The target was a DUF3077 domain-containing protein from an unclassified Pseudomonas, and the sequence used may represent a single domain of it. The binding site was almost entirely helical, with nonpolar side chains lying close to several acidic ones. The binder was a nanobody (VHH) of 118 residues, numbered here sequentially along the chain rather than by an antibody convention. All structures and outcomes below were computational predictions, and none was tested experimentally.

The target sequence was: MEGDDNVGEAKAVTAGELVIILGQYHSAIARLGSGIISLSGALKHSEDVDVKQAADEAWVKLNEFIDCMEGVADGLNALTQKKEA

The starting nanobody sequence was: QVQLVEYGGGSVQAGGYLRLSCVASGSSISGYSMGWYRQAPGKERELVASIRMTGRTKYADSVKGRFTISRDNAKNTVYLQMNSLKPEDTAVYYCAARKVFELLVGYWGQGTQVTVSS

Co-folded model of the target and the binder:
Amino acid sequence: MEGDDNVGEAKAVTAGELVIILGQYHSAIARLGSGIISLSGALKHSEDVDVKQAADEAWVKLNEFIDCMEGVADGLNALTQKKEA
Amino acid sequence: QVQLVEYGGGSVQAGGYLRLSCVASGSSISGYSMGWYRQAPGKERELVASIRMTGRTKYADSVKGRFTISRDNAKNTVYLQMNSLKPEDTAVYYCAARKVFELLVGYWGQGTQVTVSS
């Protein structure tokens, strides 16, 4: 019976279960970031100065985003490095 | 696919220095977070230093101020300058590559031995 998966004594979450959920969020956000990187790359060579400036500003934000996503990956890997009995 | 080969390992006296190189082939490292890990006998592999595709670096507390990681994407190479070496730095050092947005290291080098004598 599947009734206990989300109810009752489900107060504690294992590190493995948390990694799975957070990994899915990481993947979804990474896909969005990849799309924005592609758009920024396409727009950096615009002849329109305002468009080019917006692309440059997006690149600054994308670097910060990449750093955050790398930090999430580091944290998820640290959770999976715990000894498994 | 990326192949990683480490160079520059060896034996030195405490207080000495070494410079490790990791030369990549198969793909550009420009889209990868690169790192140096080490593993001493009987111990778990540990991150020593990493450098993201953005250039941001991170160091283990035990090596801060002594080790410097750098990357040269044009040469497809990552470096680890190790100064003020201590006997506890003795380990096999591994180069690692994780593609941007991947969760796990995708590629490892074969490792190079670093031995620091008292």

In the starting model, the binder's S33 in CDR1, R52, T54 and R56 in CDR2, and R98 in CDR3 made polar contacts with the target's acidic D67, E70 and D74. The binder's F101 and L103, also in CDR3, lay against a largely nonpolar surface. Each mutant was made from, and compared with, the best design up to that point, termed the reference.

When it came to F101L/L103F, predicted binding to the target got worse. In the reference, F101 had rested on the target's A30, G33, S34, I37, F65, I66 and M69, while L103 had contacted H26, A73 and L76 and formed a backbone hydrogen bond to N77. The mutant could not be placed reliably. Both positions remained hydrophobic, so shape may have been the difficulty, but the two mutations could not be judged separately.

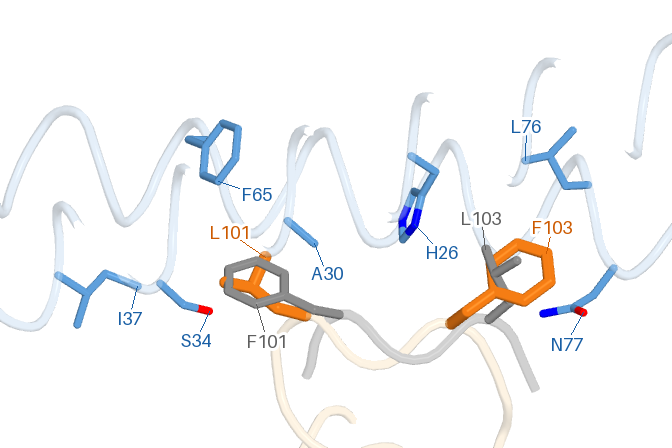
The F101L/L103F mutations near target residues H26, A30, F65 and L76, with old side chains in gray, new ones in orange and target residues in blue. Here and below, any dashes link polar atoms that lie close in one sampled model; the description keeps to bonds found in a majority of the models.

For the L103M/L104F mutant, binding was expected to be on par with that of the reference. M103 kept the contacts with the target's H26 and L76 and the backbone hydrogen bond to N77, exchanging A73 for G23. Next to it in CDR3, F104 leaned on N77, which leucine had only grazed. Flexible methionine appeared to be a workable substitute for leucine, but the added contact brought no evident benefit, and the starting design remained the reference.

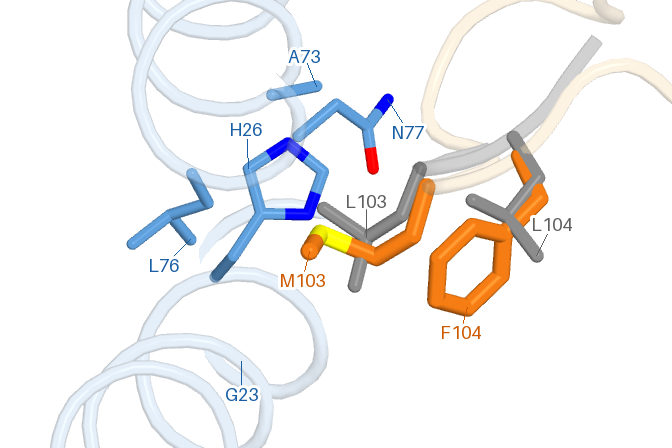
The L103M/L104F mutations beside target residues G23, H26, A73, L76 and N77.

Mutant S33R showed a loss in predicted affinity. The small serine had formed a hydrogen bond to the target's E70, and with arginine in its place the model found no dependable binding orientation. Although a positive charge might seem suited to an acidic surface, the long side chain may have been hard to accommodate there.

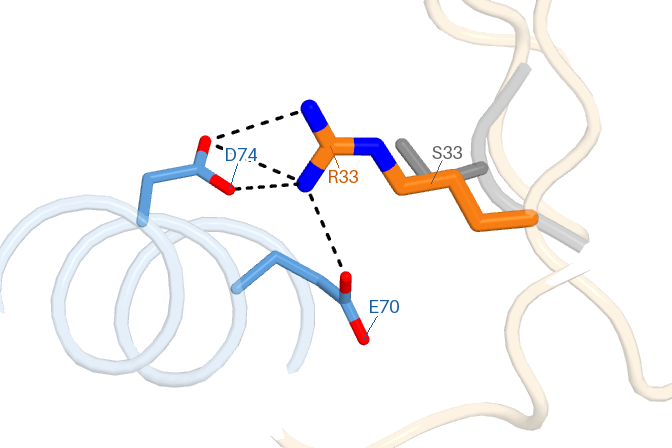
The S33R mutation with target residues E70 and D74.

The modelled grip of the R56M mutant on the target loosened. R56 had lain against the target's D67 and formed a salt bridge with it. Methionine offered a long side chain without the charge, and the resulting complex was too uncertain to interpret. A positive, or at least polar, group was probably preferred beside this aspartate.

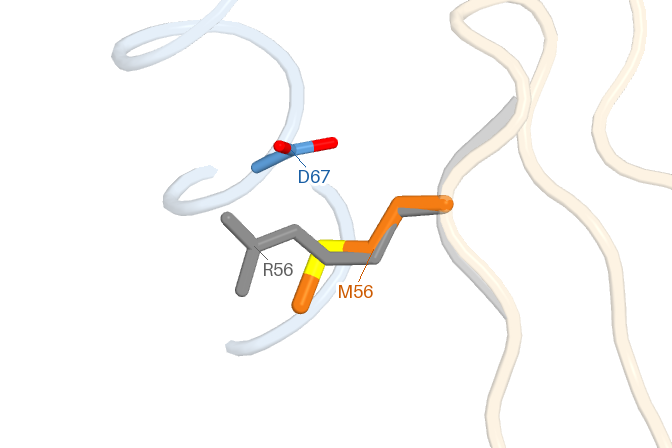
The R56M mutation near target residue D67, with the mutant laid onto the earlier design's pose.

With R52Y/F101L, predicted binding got much better. R52 had formed salt bridges with the target's D67 and D74, whereas Y52 lay along D67, E70 and D74 and made a hydrogen bond to D74. L101 covered less of the target than phenylalanine had, keeping F65 and M69, but gained a backbone hydrogen bond to E70. Elsewhere in the binder, framework residue L47 and CDR2 residue S50 now reached D74, and M53 lost contact with I66.

These changes suggested that the nanobody had settled slightly differently on the site, with tyrosine supplying both a broad packing surface and a hydrogen bond donor. Neither mutation could be credited alone, although the presence of L101 here cast suspicion on L103F in the earlier pair. This mutant became the reference.

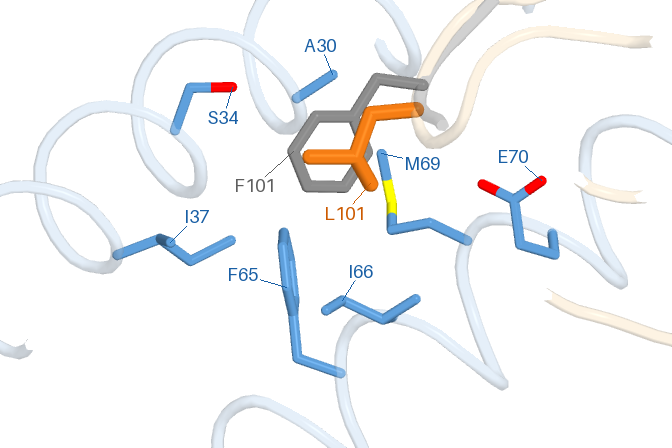
The F101L mutation among target residues A30, I37, F65, M69 and E70.

For S50P/R56K, binding was expected to be stronger than that of the reference. Proline gave up the hydrogen bond from S50 to the target's D74 and was left only brushing that residue. K56 still lay against D67, though without the salt bridge, and the binder's framework residue E44 picked up a contact with K83. The loss of two polar interactions did not explain an improvement. Proline may have stiffened the start of CDR2, while lysine, unlike methionine, preserved a positive charge near D67. Both mutations were carried forward in the new reference.

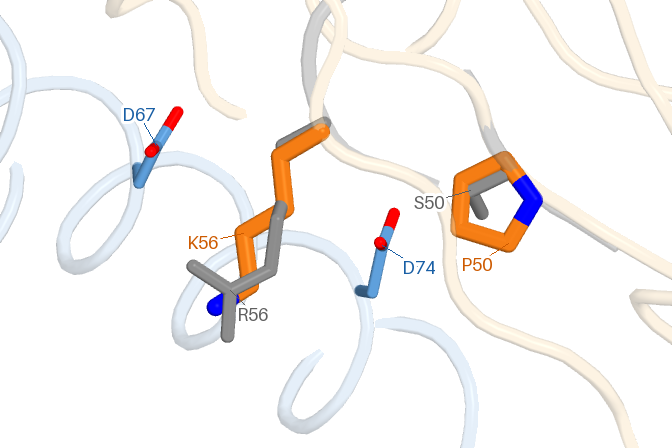
The S50P/R56K mutations with target residues D67 and D74.

Mutant S33H/L101N suffered a large loss in predicted affinity, and no trustworthy complex emerged. Histidine put a ring in place of the serine that bonded to the target's E70. Asparagine put a polar amide where L101 had met F65, I66 and M69, nonpolar side chains that could offer it little hydrogen bonding. Either change could have been responsible.

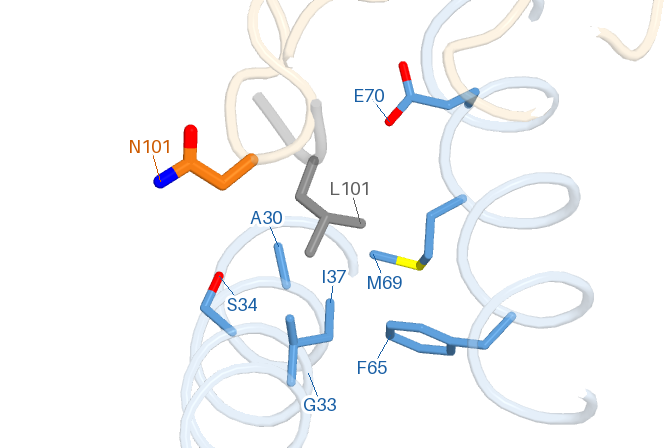
The L101N mutation near target residues A30, I37, F65, M69 and E70, with the mutant laid onto the earlier design's pose.

The computed grip of P50V/L104I on the target loosened. Like the residues they replaced, V50 made only marginal contact with the target's D74 and I104 with N77, so the contacts gave no account of the decline. Both new side chains were branched at the beta carbon, which may have affected the binder's own conformation.

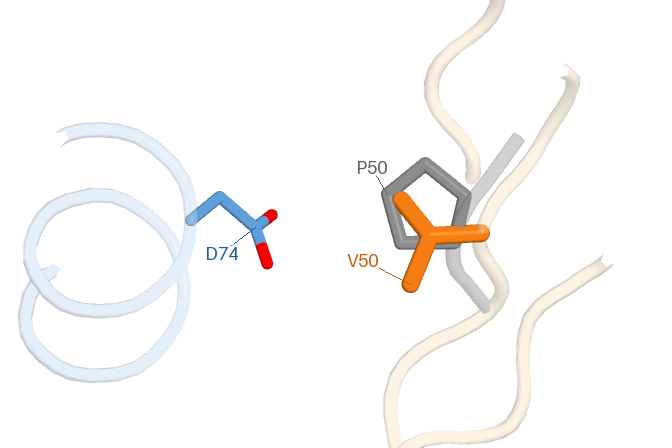
The P50V mutation beside target residue D74.

When it came to Y52H, predicted binding got much worse. In the reference, Y52 had rested on the target's D67, E70 and D74 and formed hydrogen bonds to both D74 and the backbone of G71. The histidine mutant had no well-defined position on the target. As a single mutation, it showed the importance of this residue directly, and the likely explanation was that the shorter imidazole could not reproduce the reach of the tyrosine ring and its hydroxyl.

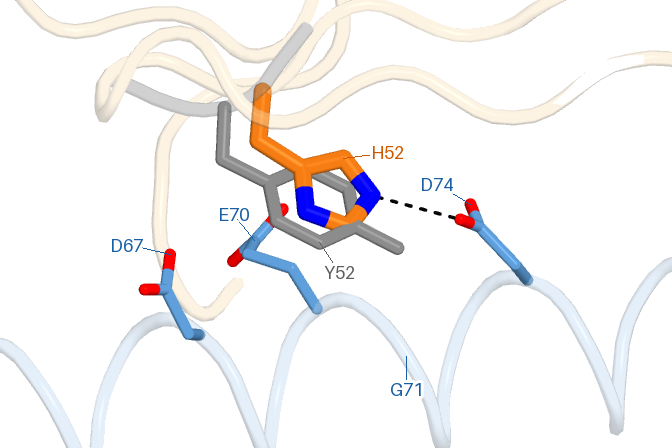
The Y52H mutation with target residues D67, E70, G71 and D74.

For S33R, now made in a reference carrying Y52, binding was expected to be weaker. This time the contacts could be examined. R33 lay against the target's E70 instead of hydrogen bonding to it, and formed a salt bridge with D74. The binder's Y37 and R98 also gained polar contacts with E84, and M53 returned to I66. However, Y52 lost its packing on D67 and D74 and its bond to G71. Arginine thus seemed to have gained a salt bridge by crowding a more valuable neighbour.

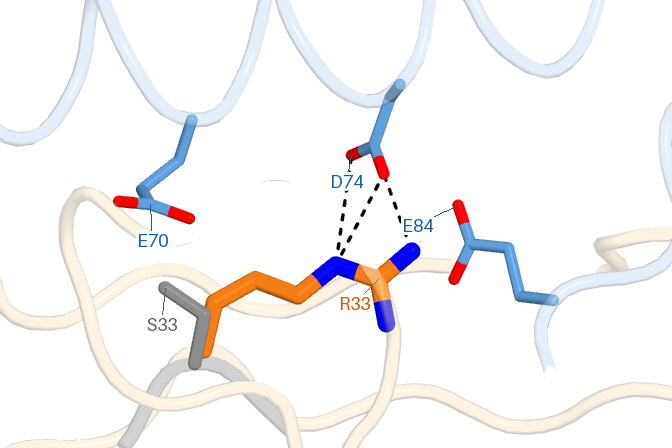
The S33R mutation with target residues E70, D74 and E84.

Mutant S33R/Y52R showed a steep fall in predicted affinity. It gave up both the serine's hydrogen bond to the target's E70 and the tyrosine's contacts from D67 to D74, and could not be positioned with any certainty. The decline exceeded that for S33R alone, again pointing to the value of Y52. Additional positive charge was apparently no substitute for fit.

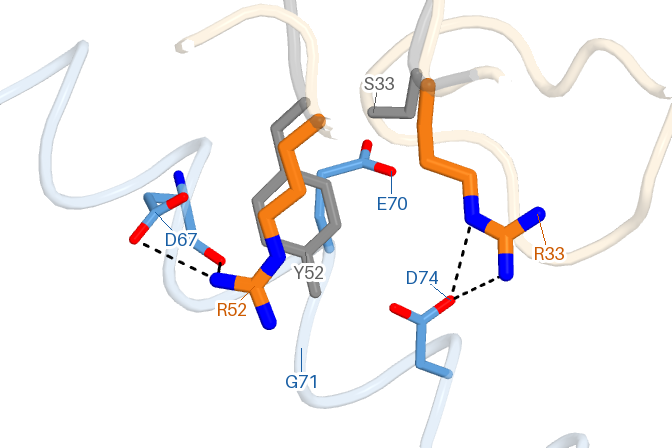
The S33R/Y52R mutations near target residues D67, E70, G71 and D74.

The predicted grip of K58H on the target neither tightened nor loosened appreciably. K58, in CDR2, had only skimmed the target's G71, and histidine made no consistent contact at all. This position appeared peripheral to the interface, and the reference kept its lysine.

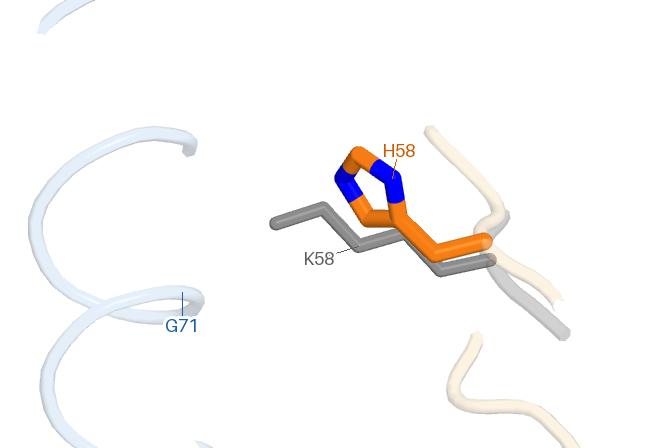
The K58H mutation near target residue G71.

With S33A/Y52F, predicted binding got far worse, and the placement of the nanobody became unreliable. Each mutation removed a hydroxyl while largely preserving shape. The serine had bonded to the target's E70, and the tyrosine to G71 and D74. The result suggested that at least one hydroxyl was important, without establishing which.

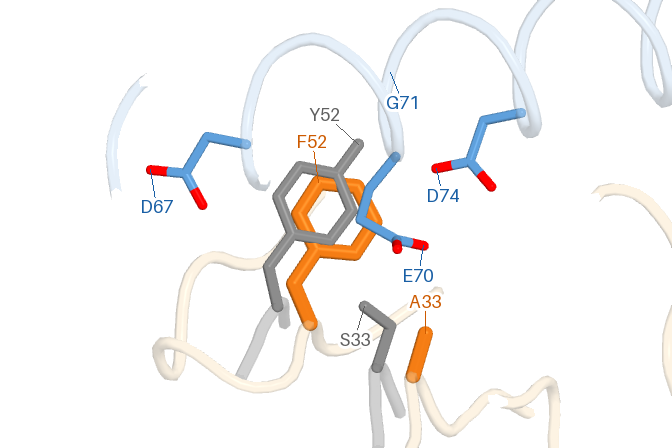
The S33A/Y52F mutations with target residues D67, E70, G71 and D74.

For Y52W/T54N, binding was expected to be weaker than that of the reference. W52 lay on the target's D67, E70 and G71 and retained a hydrogen bond to D74, but not the one to the G71 backbone. N54 kept threonine's hydrogen bond to D67 but lost its packing against N63, I66 and D67. The binder's E44 moved from K83 to K82, and R45 and P50 gained contacts with Q81 and D74, respectively. A large aromatic donor could therefore sustain a defined complex, though the lost interactions at one or both positions probably outweighed these gains.

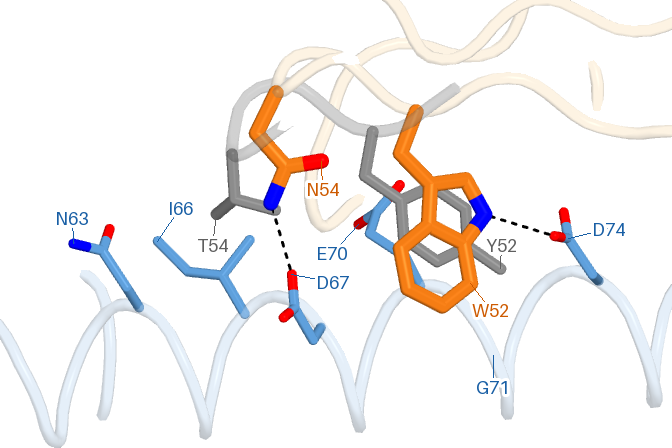
The Y52W/T54N mutations among target residues N63, I66, D67, E70, G71 and D74.

Mutant V100T showed a gain in predicted affinity. In CDR3, V100 had rested on the target's I66, whereas threonine only lightly touched I66 and E70. The binder also lost the packing of Y52 on D74 and of L101 on I66, so the contacts did not explain the gain. Replacing a methyl with a hydroxyl may have suited a partly exposed position near the acidic E70. This mutant became the reference.

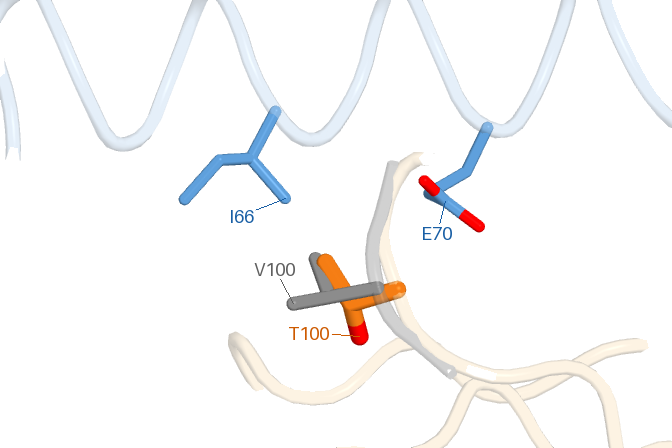
The V100T mutation beside target residues I66 and E70.

The modelled grip of R98Y/T100V on the target loosened sharply. R98 had formed salt bridges with the target's E70 and D74, bonded to the E70 backbone and lain against A73. Neutral tyrosine could not replace these ionic interactions, and no convincing complex was obtained. Because V100 had been compatible with a defined interface in the previous reference, the loss of arginine was probably the main cause.

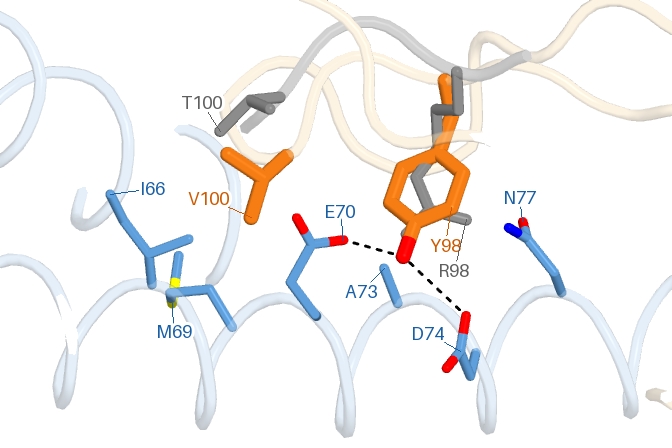
The R98Y/T100V mutations near target residues I66, E70, A73 and D74.

When it came to Y52F/R98F, predicted binding got much worse, and the model did not settle on a credible arrangement. The two phenylalanines removed the hydrogen bonds of Y52 to the target's G71 and D74 together with the salt bridges of R98 to E70 and D74. Their separate effects were unresolved, but bare aromatic rings seemed poor partners for these carboxylates.

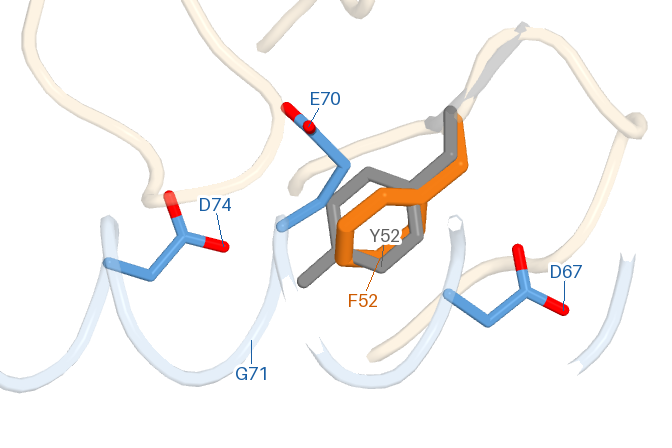
The Y52F mutation near target residues D67, E70, G71 and D74, with the mutant laid onto the earlier design's pose.

The best design overall carried S50P/R52Y/R56K/V100T/F101L. It was predicted to bind far better than the starting nanobody, and its interface was modelled with confidence.

Its sequence was: QVQLVEYGGGSVQAGGYLRLSCVASGSSISGYSMGWYRQAPGKERELVAPIYMTGKTKYADSVKGRFTISRDNAKNTVYLQMNSLKPEDTAVYYCAARKTLELLVGYWGQGTQVTVSS

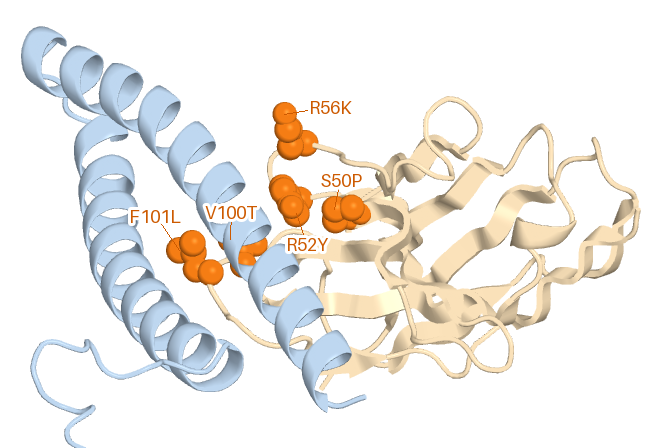
The final complex, with the target in pale blue, the binder in pale orange and the side chains that differ from the start as orange spheres.

Taken together, the predictions favored a binder that met the target's D67, E70 and D74 with well-placed hydrogen bond donors and selective positive charge. The binder's Y52 and R98 appeared central, the tyrosine bonding to G71 and D74 and the arginine bridging E70 and D74. They were supported by a small serine at 33 facing E70, and by T54 and a basic residue at 56 facing D67. On the nonpolar surface, the favored design placed L101 against the target's A30, F65 and M69, and L103 against H26, A73 and L76. Threonine was preferred to valine at 100, and proline at 50 was retained, although its own contribution was never isolated.

The predictions argued against arginine at 33, histidine at 52 and methionine at 56. Less directly, they disfavored removing the hydroxyls at 33 and 52, an aromatic residue at 98, a polar one at 101 and phenylalanine at 103. Extra salt bridges or contacts were no guarantee of stronger predicted binding, and the favored side chains were those that matched the local chemistry of the target without displacing their neighbours.